The starting design was a 63-residue minibinder set against an ArsR family transcriptional regulator from Natrialbaceae. All structures and outcomes described here were computed, and no binding was measured.

Target sequence: MPVEFPPSEDDADLERVVTVLDDAACRKILSTLEEPMSANEIAAAAELPLSTTYKKLDLLSEASLVRETAAIRPDRHRTSRYVADFTEIAIDLDEERTLQVSIDRSNSRKTDIWAEIAADFSQ

Starting binder sequence: PLFSFRLRRDRAAGKLVASATFRDDDDDDDDDDDEVARRLARLLRVIRNIAAEGMAPDVTFVN

A model of the two together, with the target as the first chain:
């Protein structure tokens, strides 16, 4: 029994983004993530249980709005840091009534790398 | 576009900024594209919640 045809990749991206934006905990995490933060720091700032925080960070990563920075920090920290991985999210309804999502990351990664370098110097 | 939503990171202000524009040119007899309508209704709820939370006060509606 076929369950369903898979949605297009654009539809799946749209659904993931809208789902996390519709989630109050996810919105609070995004507003907290002004700089690289560990899951413990995020949980404290967003006033969420740590287990909830990890689940929401997974959803945000699946939506491509958050990423782990472990691959950028070679200093063998045991705690991963998370960063917001977008400058702008855009959702448009065109004249053909098609919803499209795009995530603009320009300048986001250059700024995050610089902030991480500055944080390293403060150790 | 008939609808536009943006959520932008304003690193200088240290917060998220949302904006939305709606074009009000639909009749009451809209097409029954239920999936698009459901996604728009959900997104409108997101925008309303963001505004109520004070996280992104720059929401604009065009009638």
């Amino acid at each position: 029994m076929p369950v369903e045809f898979p949605p297009s990749e654009d539809d799946a991206d749209l659904e993931r983004v809208v789902t996390v934006l519709d989630d109050a905990a996810c919105r609070k995490i995004l507003s907290t993530l002004e700089e690289p933060m560990s899951a413990n720091e995020i949980a404290a700032a967003a006033e969420l249980p740590l287990s909830t925080t990890y689940k929401k960070l997974d959803l945000l990563s699946e939506a491509s709005l958050v990423r782990e920075t472990a691959a950028i920090r070679p200093d063998r920290h045991r705690t991963s840091r998370y960063v917001a991985d977008f400058t702008e999210i855009a959702i448009d309804l065109d004249e053909e009534r098609t919803l499209q999502v795009s995530i603009d990351r320009s300048n986001s990664r250059k700024t995050d790398i610089w902030a991480e370098i500055a944080a390293d110097f403060s150790q | 576009p008939l609808f536009s939503f943006r959520l932008r990171r304003d690193r200088a202000a240290g917060k998220l900024v949302a904006s939305a524009t709606f074009r009000d040119d639909d009749d009451d007899d809209d097409d029954d594209d239920d999936e698009v309508a459901r996604r728009l209704a959900r997104l409108l709820r997101v925008i309303r919640n963001i505004a109520a939370e004070g996280m992104a006060p720059d929401v604009t509606f065009v009638n």

The binder's first strand lay alongside a target strand, with backbone hydrogen bonds running from the target's T87 to L93. Its helix rested against the target's helical surface, presenting R39, R42 and R45 to an acidic stretch made of D11, E15 and D22. Between the binder's second strand and its helix ran a long, aspartate-rich loop.

## Variant 1: F3L and D26L

Together, F3L and D26L made for a probable improvement in binding. In the binder's first strand, L3 kept the backbone hydrogen bond to the target's L93 but gave up the phenylalanine's packing against it. In the loop, where D26 had made no lasting contact, L26 formed a backbone hydrogen bond to the target's R97, and the binder's L2, D29 and D32 also settled against that arginine.

Since the new bond came from the backbone, leucine may have helped by changing how the loop lay, though the replacements were not tested separately. Both were carried forward as the running best.

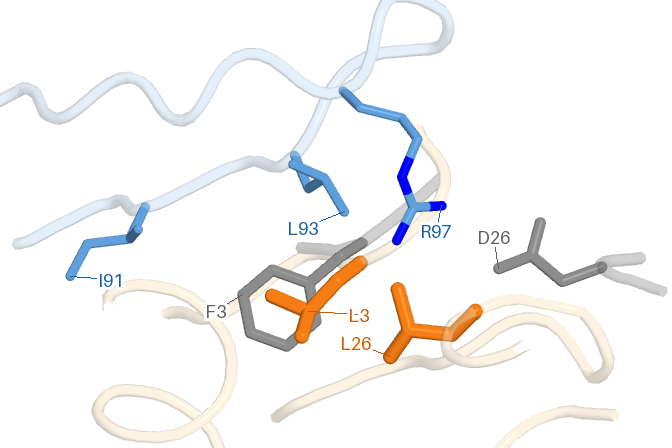
F3L and D26L near the target's I91, L93 and R97, with old side chains in gray, new ones in orange and target residues in blue. Only one of the repeated predictions is pictured each time, with dashes for its possible hydrogen bonds; some don't hold up in repeat predictions, and the text doesn't count them.

## Variant 2: F5V and R6K

Predicted engagement of the target waned sharply with F5V and R6K. Valine preserved the strand's backbone bond to the target's I91 but no longer packed against it as F5 had. Lysine held the salt bridge to the target's E88 while losing the arginine's contacts with A90 and D92. The short valine plausibly left a hydrophobic gap, although the lysine could have shared the blame.

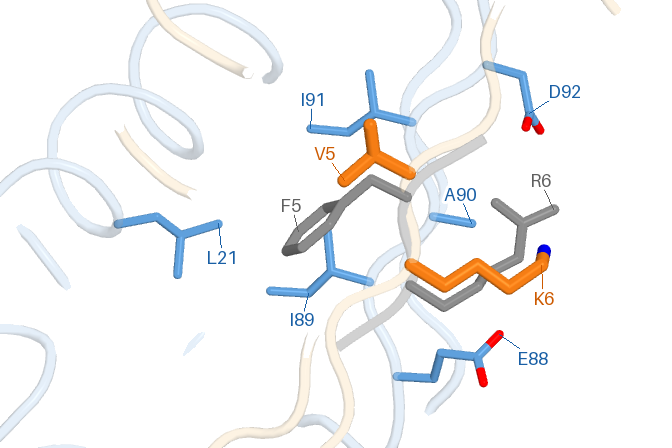
F5V and R6K with the target's L21 and its strand from E88 to D92.

## Variant 3: L3F and R9F

Swapping in L3F and R9F left a weaker binder in the prediction. F3 regained its packing on the target's L93, but the binder's loop lost contacts with R97. At the strand's far end, R9 had lain against the target's A84 and F86 and hydrogen-bonded to the F86 backbone. F9 kept the backbone pairing with T87 but packed on the target's E34 instead. A phenyl ring cannot replace arginine's hydrogen-bond donors, which may explain part of the decline.

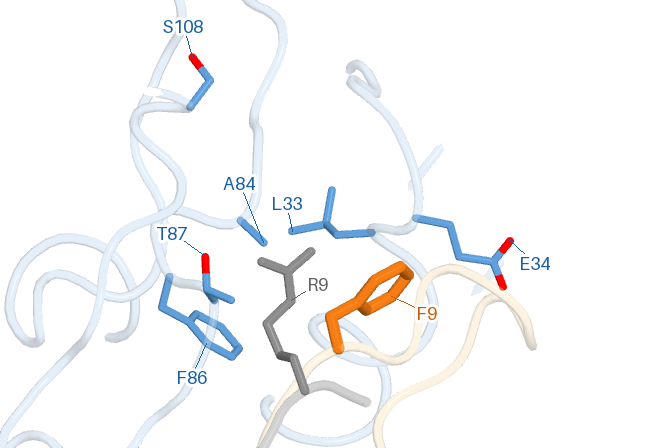
R9F among target residues including E34, A84, F86 and T87.

## Variant 4: F5E and R45P

As a result of F5E and R45P, predicted affinity fell steeply. The complex could not be modelled with confidence, so there were no new contacts to trust. Glutamate put a charge where F5 had packed on the target's greasy I91. Proline removed R45's salt bridge to the target's D22 and, lacking an amide hydrogen, may have disrupted the binder's helix. Either could have been enough.

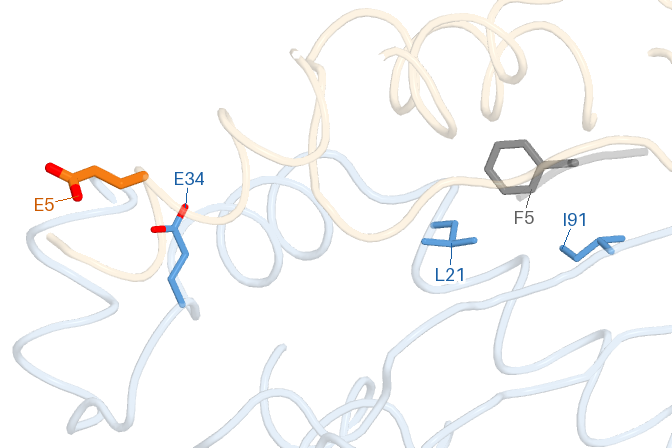
F5E near the target's L21, E34 and I91, with the variant overlaid on the earlier design's pose.

## Variant 5: S4Q and R6K

With S4Q and R6K introduced, the computed verdict was essentially no change. Glutamine took over serine's hydrogen bond to the target's D92. K6 still lay across the target's E88 and A90, though without the arginine's salt bridges, so those appeared dispensable here. Lysine being tolerated also suggests that F5V was the main problem in variant 2. The running best stayed as it was.

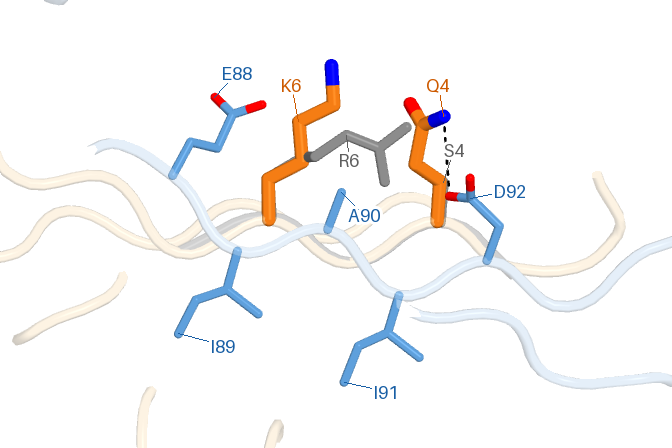
S4Q and R6K beside the target's E88, A90 and D92.

## Variant 6: L3W and M55P

The pairing of L3W and M55P was a probable impairment, and a large one. Tryptophan added packing on the target's I91 and L93, but the binder's S4 lost its hydrogen bond to D92, and L26 its bond to R97. Proline gave up M55's contact with the target's R27. The bulky ring may have displaced its neighbours, or the proline may have distorted its own loop.

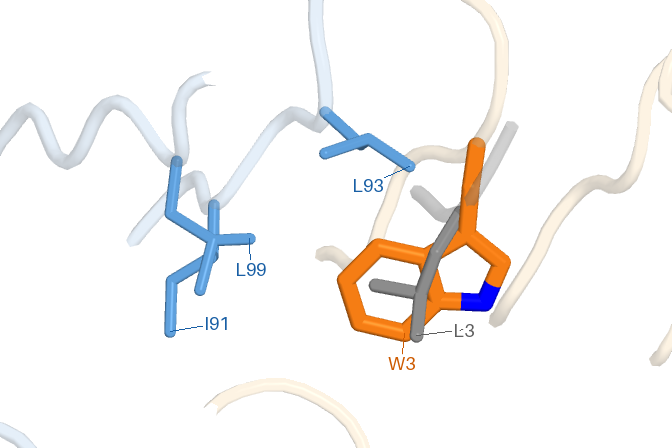
L3W next to the target's I91, L93 and L99.

## Variant 7: L2R and L26V

Modelled engagement weakened with L2R and L26V. L2 had nestled against the target's L93, D94, E95 and R97. Arginine stayed with L93 but let go of the rest, and brought a positive charge close to R97. V26 lost the backbone bond to that same target arginine, and the binder's D29 and D32 came away too. Charge repulsion and a shifted loop were both plausible causes.

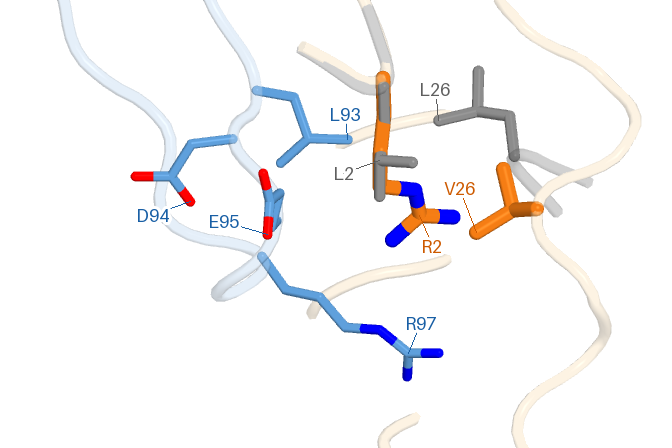
L2R and L26V around the target's L93, D94, E95 and R97.

## Variant 8: G14E and R42E

Putting in G14E and R42E gave a binder expected to hold the target less well. In the binder's helix, R42 had formed salt bridges with the target's E15 and D22, hydrogen-bonded to T19 and packed on V18. Glutamate merely grazed V18 and D22. In the binder's second strand, E14 made fuller contact with the target's E34 than glycine had. Both replacements set acid against acid, a likely reason for the loss.

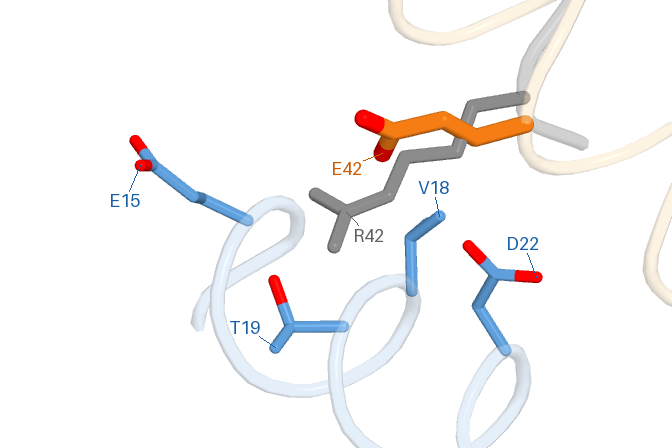
R42E facing the target's E15, V18, T19 and D22.

## Variant 9: L3V and L26D

Predicted affinity decreased after L3V and L26D. Valine kept the backbone bond to the target's L93 and added packing there. Restoring aspartate at binder position 26 removed the backbone bond to the target's R97, and the binder's L2 and D29 stopped packing against it. This fitted the idea that leucine helped arrange the loop, though V3 may have contributed to the result.

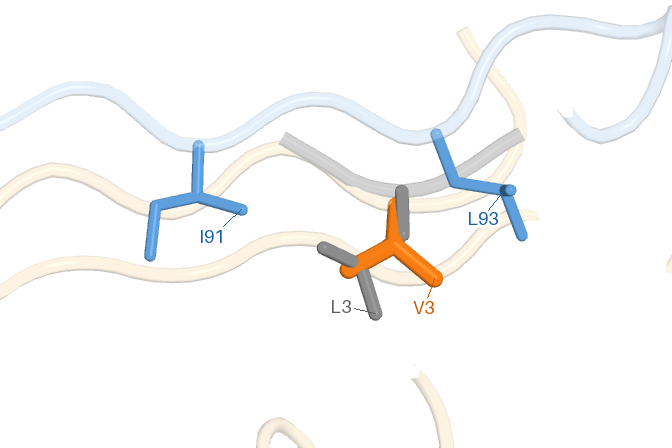
L3V beside the target's I91 and L93.

## Variant 10: G14R and D28L

For G14R and D28L, the predicted verdict was improvement. Where glycine had only brushed the target's E34, R14 packed against it and formed a salt bridge with E35. A positive side chain would be expected to suit this acidic loop better than the glutamate of variant 8.

Binder position 28 made no lasting contact before or after, yet its loop rearranged: D27 took over from L26 in making a backbone bond to the target's R97, and L2 and D29 lost their packing there. Either replacement could have supplied the gain. Both joined F3L and D26L in the new running best.

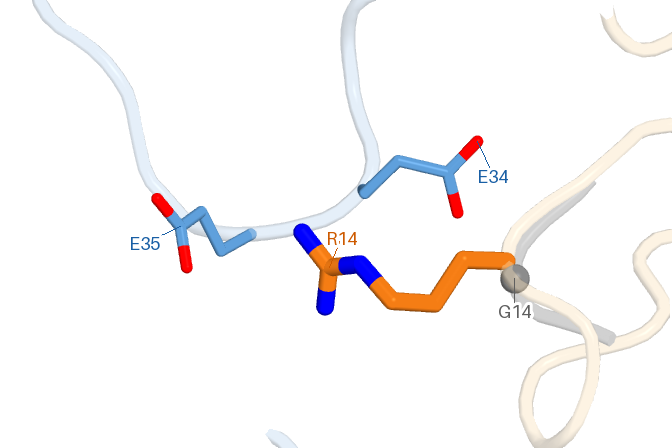
G14R beside the target's E34 and E35.

## Variant 11: R6I and R39I

R6I with R39I amounted to a probable impairment. I6 touched only the target's E88, losing the packing on A90 and the salt bridges. I39 traded a salt bridge to the target's D11 and packing on L14 for contacts with V18 and L99. The binder's R9 also lost its backbone pairing with T87. The branched isoleucines may have fitted these partly acidic surfaces less well than long, flexible side chains.

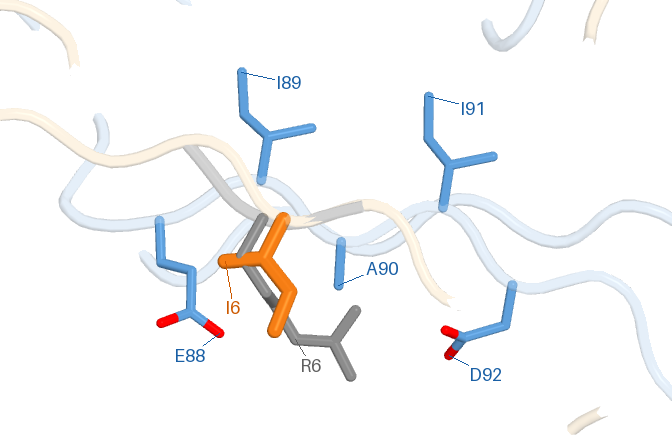
R6I over the target's strand from E88 to D92.

## Variant 12: D34S and N49G

Engagement by the D34S and N49G variant waned in the model. Binder position 34 had no stable contact in either form, while position 49 went from skimming the target's D22 and R27 to skimming R27 alone. The contacts did not explain the decline. Both positions lay in the binder's helix, which glycine in particular might have loosened.

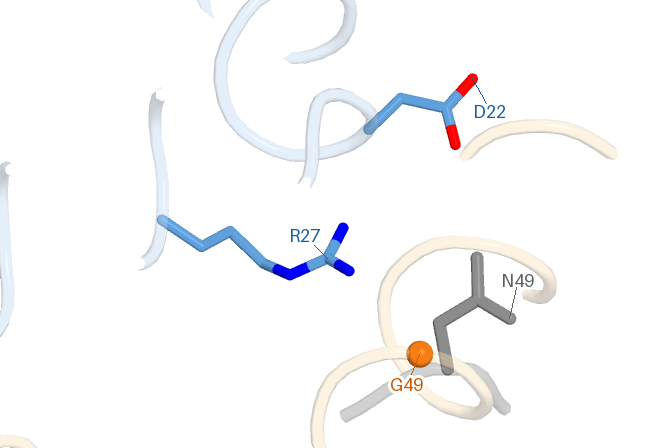
N49G near the target's D22 and R27.

## Variant 13: L40Y and R42K

Swapping in L40Y and R42K produced a much weaker predicted binder. Tyrosine packed on the target's L93, as leucine had. Lysine kept contact with the target's E15, V18 and T19 but lost the salt bridge to D22, and the binder's R14 and R38 lost their salt bridges too. Arginine's broad guanidinium group may be needed to span E15 and D22, although the larger tyrosine could also have nudged the helix.

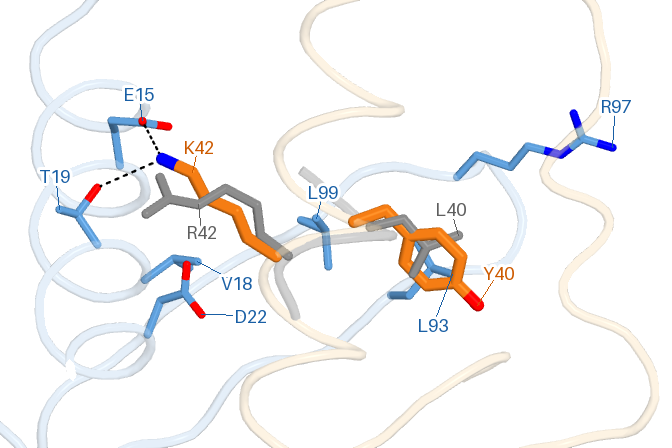
L40Y and R42K with target residues including E15, V18, T19, D22 and L93.

## Variant 14: L3F and V59I

L3F and V59I lowered the computed affinity. Phenylalanine again packed on the target's L93, while position 59, in the binder's third strand, stayed clear of the interface. Elsewhere, the binder's R14 and R38 lost their salt bridges to the target's E35 and E15. The local contacts offered no clear cause, but once more, extra packing at binder position 3 had come without an overall gain.

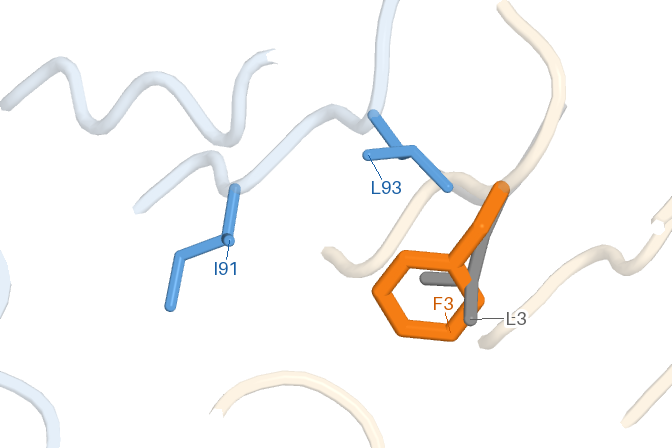
L3F alongside the target's I91 and L93.

## Variant 15: R6G and L26M

Once R6G and L26M were introduced, the forecast for binding was impairment. M26 packed on the target's L93, which leucine had by then only grazed. Glycine gave up the arginine's packing and salt bridges across the target's E88, A90 and D92. Bare strand surface and a more flexible backbone probably outweighed whatever methionine added.

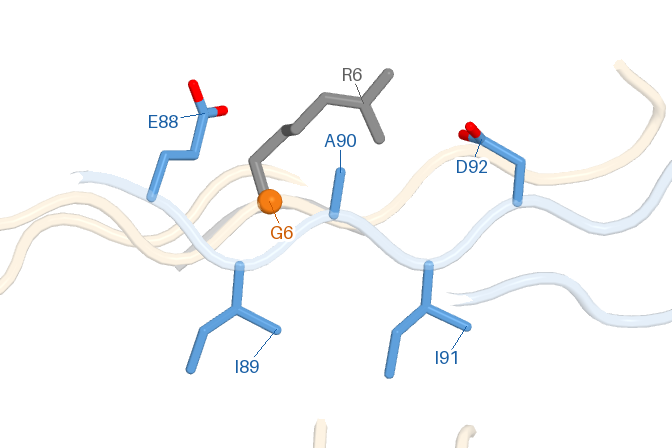
R6G against the target's strand, including E88, A90 and D92.

## Variant 16: L7F and R45K

L7F with R45K was a probable setback for binding. F7 kept leucine's backbone bond and packing with the target's I89 and also reached L21, while K45 preserved the salt bridge to D22. However, the binder's R9 lost its pairing with the target's T87, R14 its bridge to E35 and L16 its packing on L30. The larger ring may have pushed the binder's sheet out of place, though the lysine could not be ruled out.

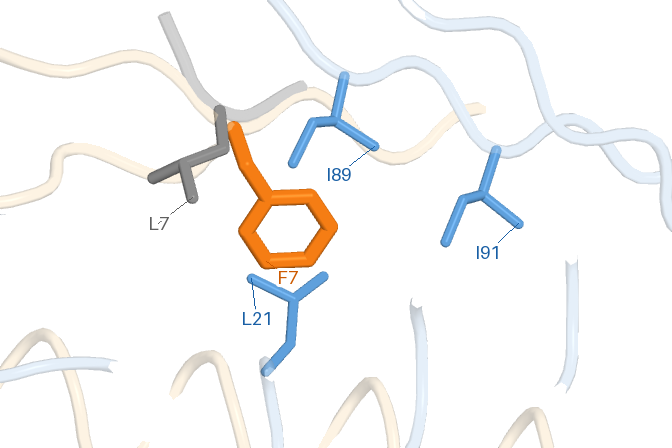
L7F among the target's L21, I89 and I91.

## Variant 17: R23Y and R39K

Predicted engagement stayed about the same with R23Y and R39K. In the binder's loop, tyrosine dropped R23's salt bridge to the target's E95. K39 left the target's D11 and L14 and packed on L99. Neither salt bridge seemed essential, perhaps because such pairs gain little when exposed to water. Neither replacement was kept.

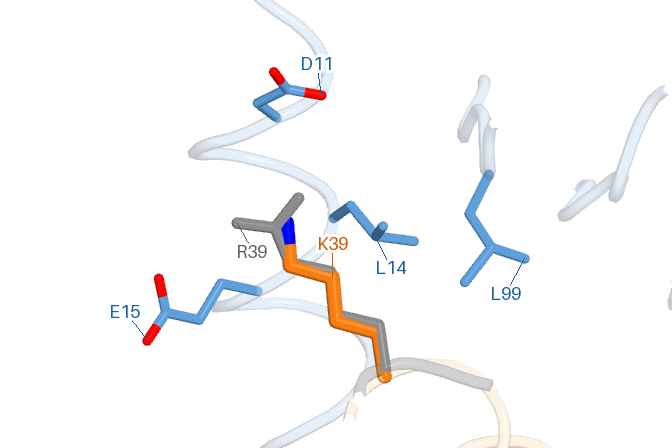
R39K near the target's D11, L14, E15 and L99.

## The resulting design

The overall best was variant 10, carrying F3L, G14R, D26L and D28L. Its interface was modelled with confidence, and its predicted binding was far better than that of the starting design.

Its sequence: PLLSFRLRRDRAARKLVASATFRDDLDLDDDDDDEVARRLARLLRVIRNIAAEGMAPDVTFVN

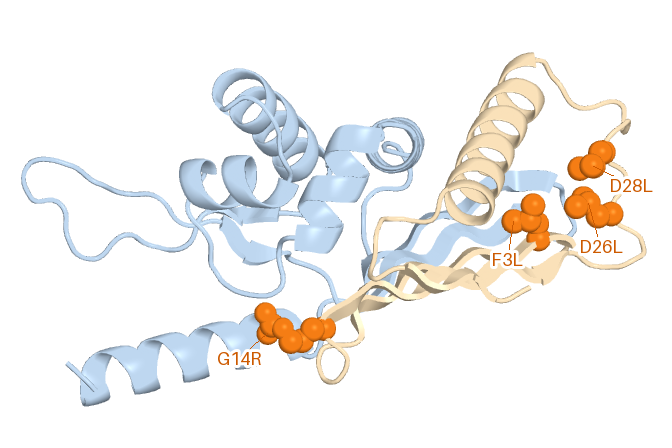
The final complex, with the target in pale blue, the binder in pale orange and side chains that differ from the start as orange spheres.

## What this target wants

Replacements came in pairs, so preferences at single positions remain inferences. The predictions favor a binder strand paired with the target from T87 to L93, with leucine at binder positions 2, 3 and 7 and phenylalanine at 5 to cover the target's I91. Position 6 appears to need a long side chain, arginine or lysine, lying across the target's E88 and A90, while R9 secures the strand's end at F86.

On the target's helical face, the predictions favor the binder's R42 spanning E15 and D22, supported by R45, with L40, L43 and V46 providing hydrophobic packing. They also favor arginine at binder position 14 beside the target's E34 and E35, and an acidic loop against its R97, with leucines at binder positions 26 and 28.

The modelled results argue against like charges facing each other, a small or charged residue at binder position 5, glycine or proline within its strands and helix, and larger aromatics at positions 3, 7 and 40. Added local packing repeatedly came with lost contacts elsewhere, so the predictions favor side chains that fit while leaving the rest of the interface in place.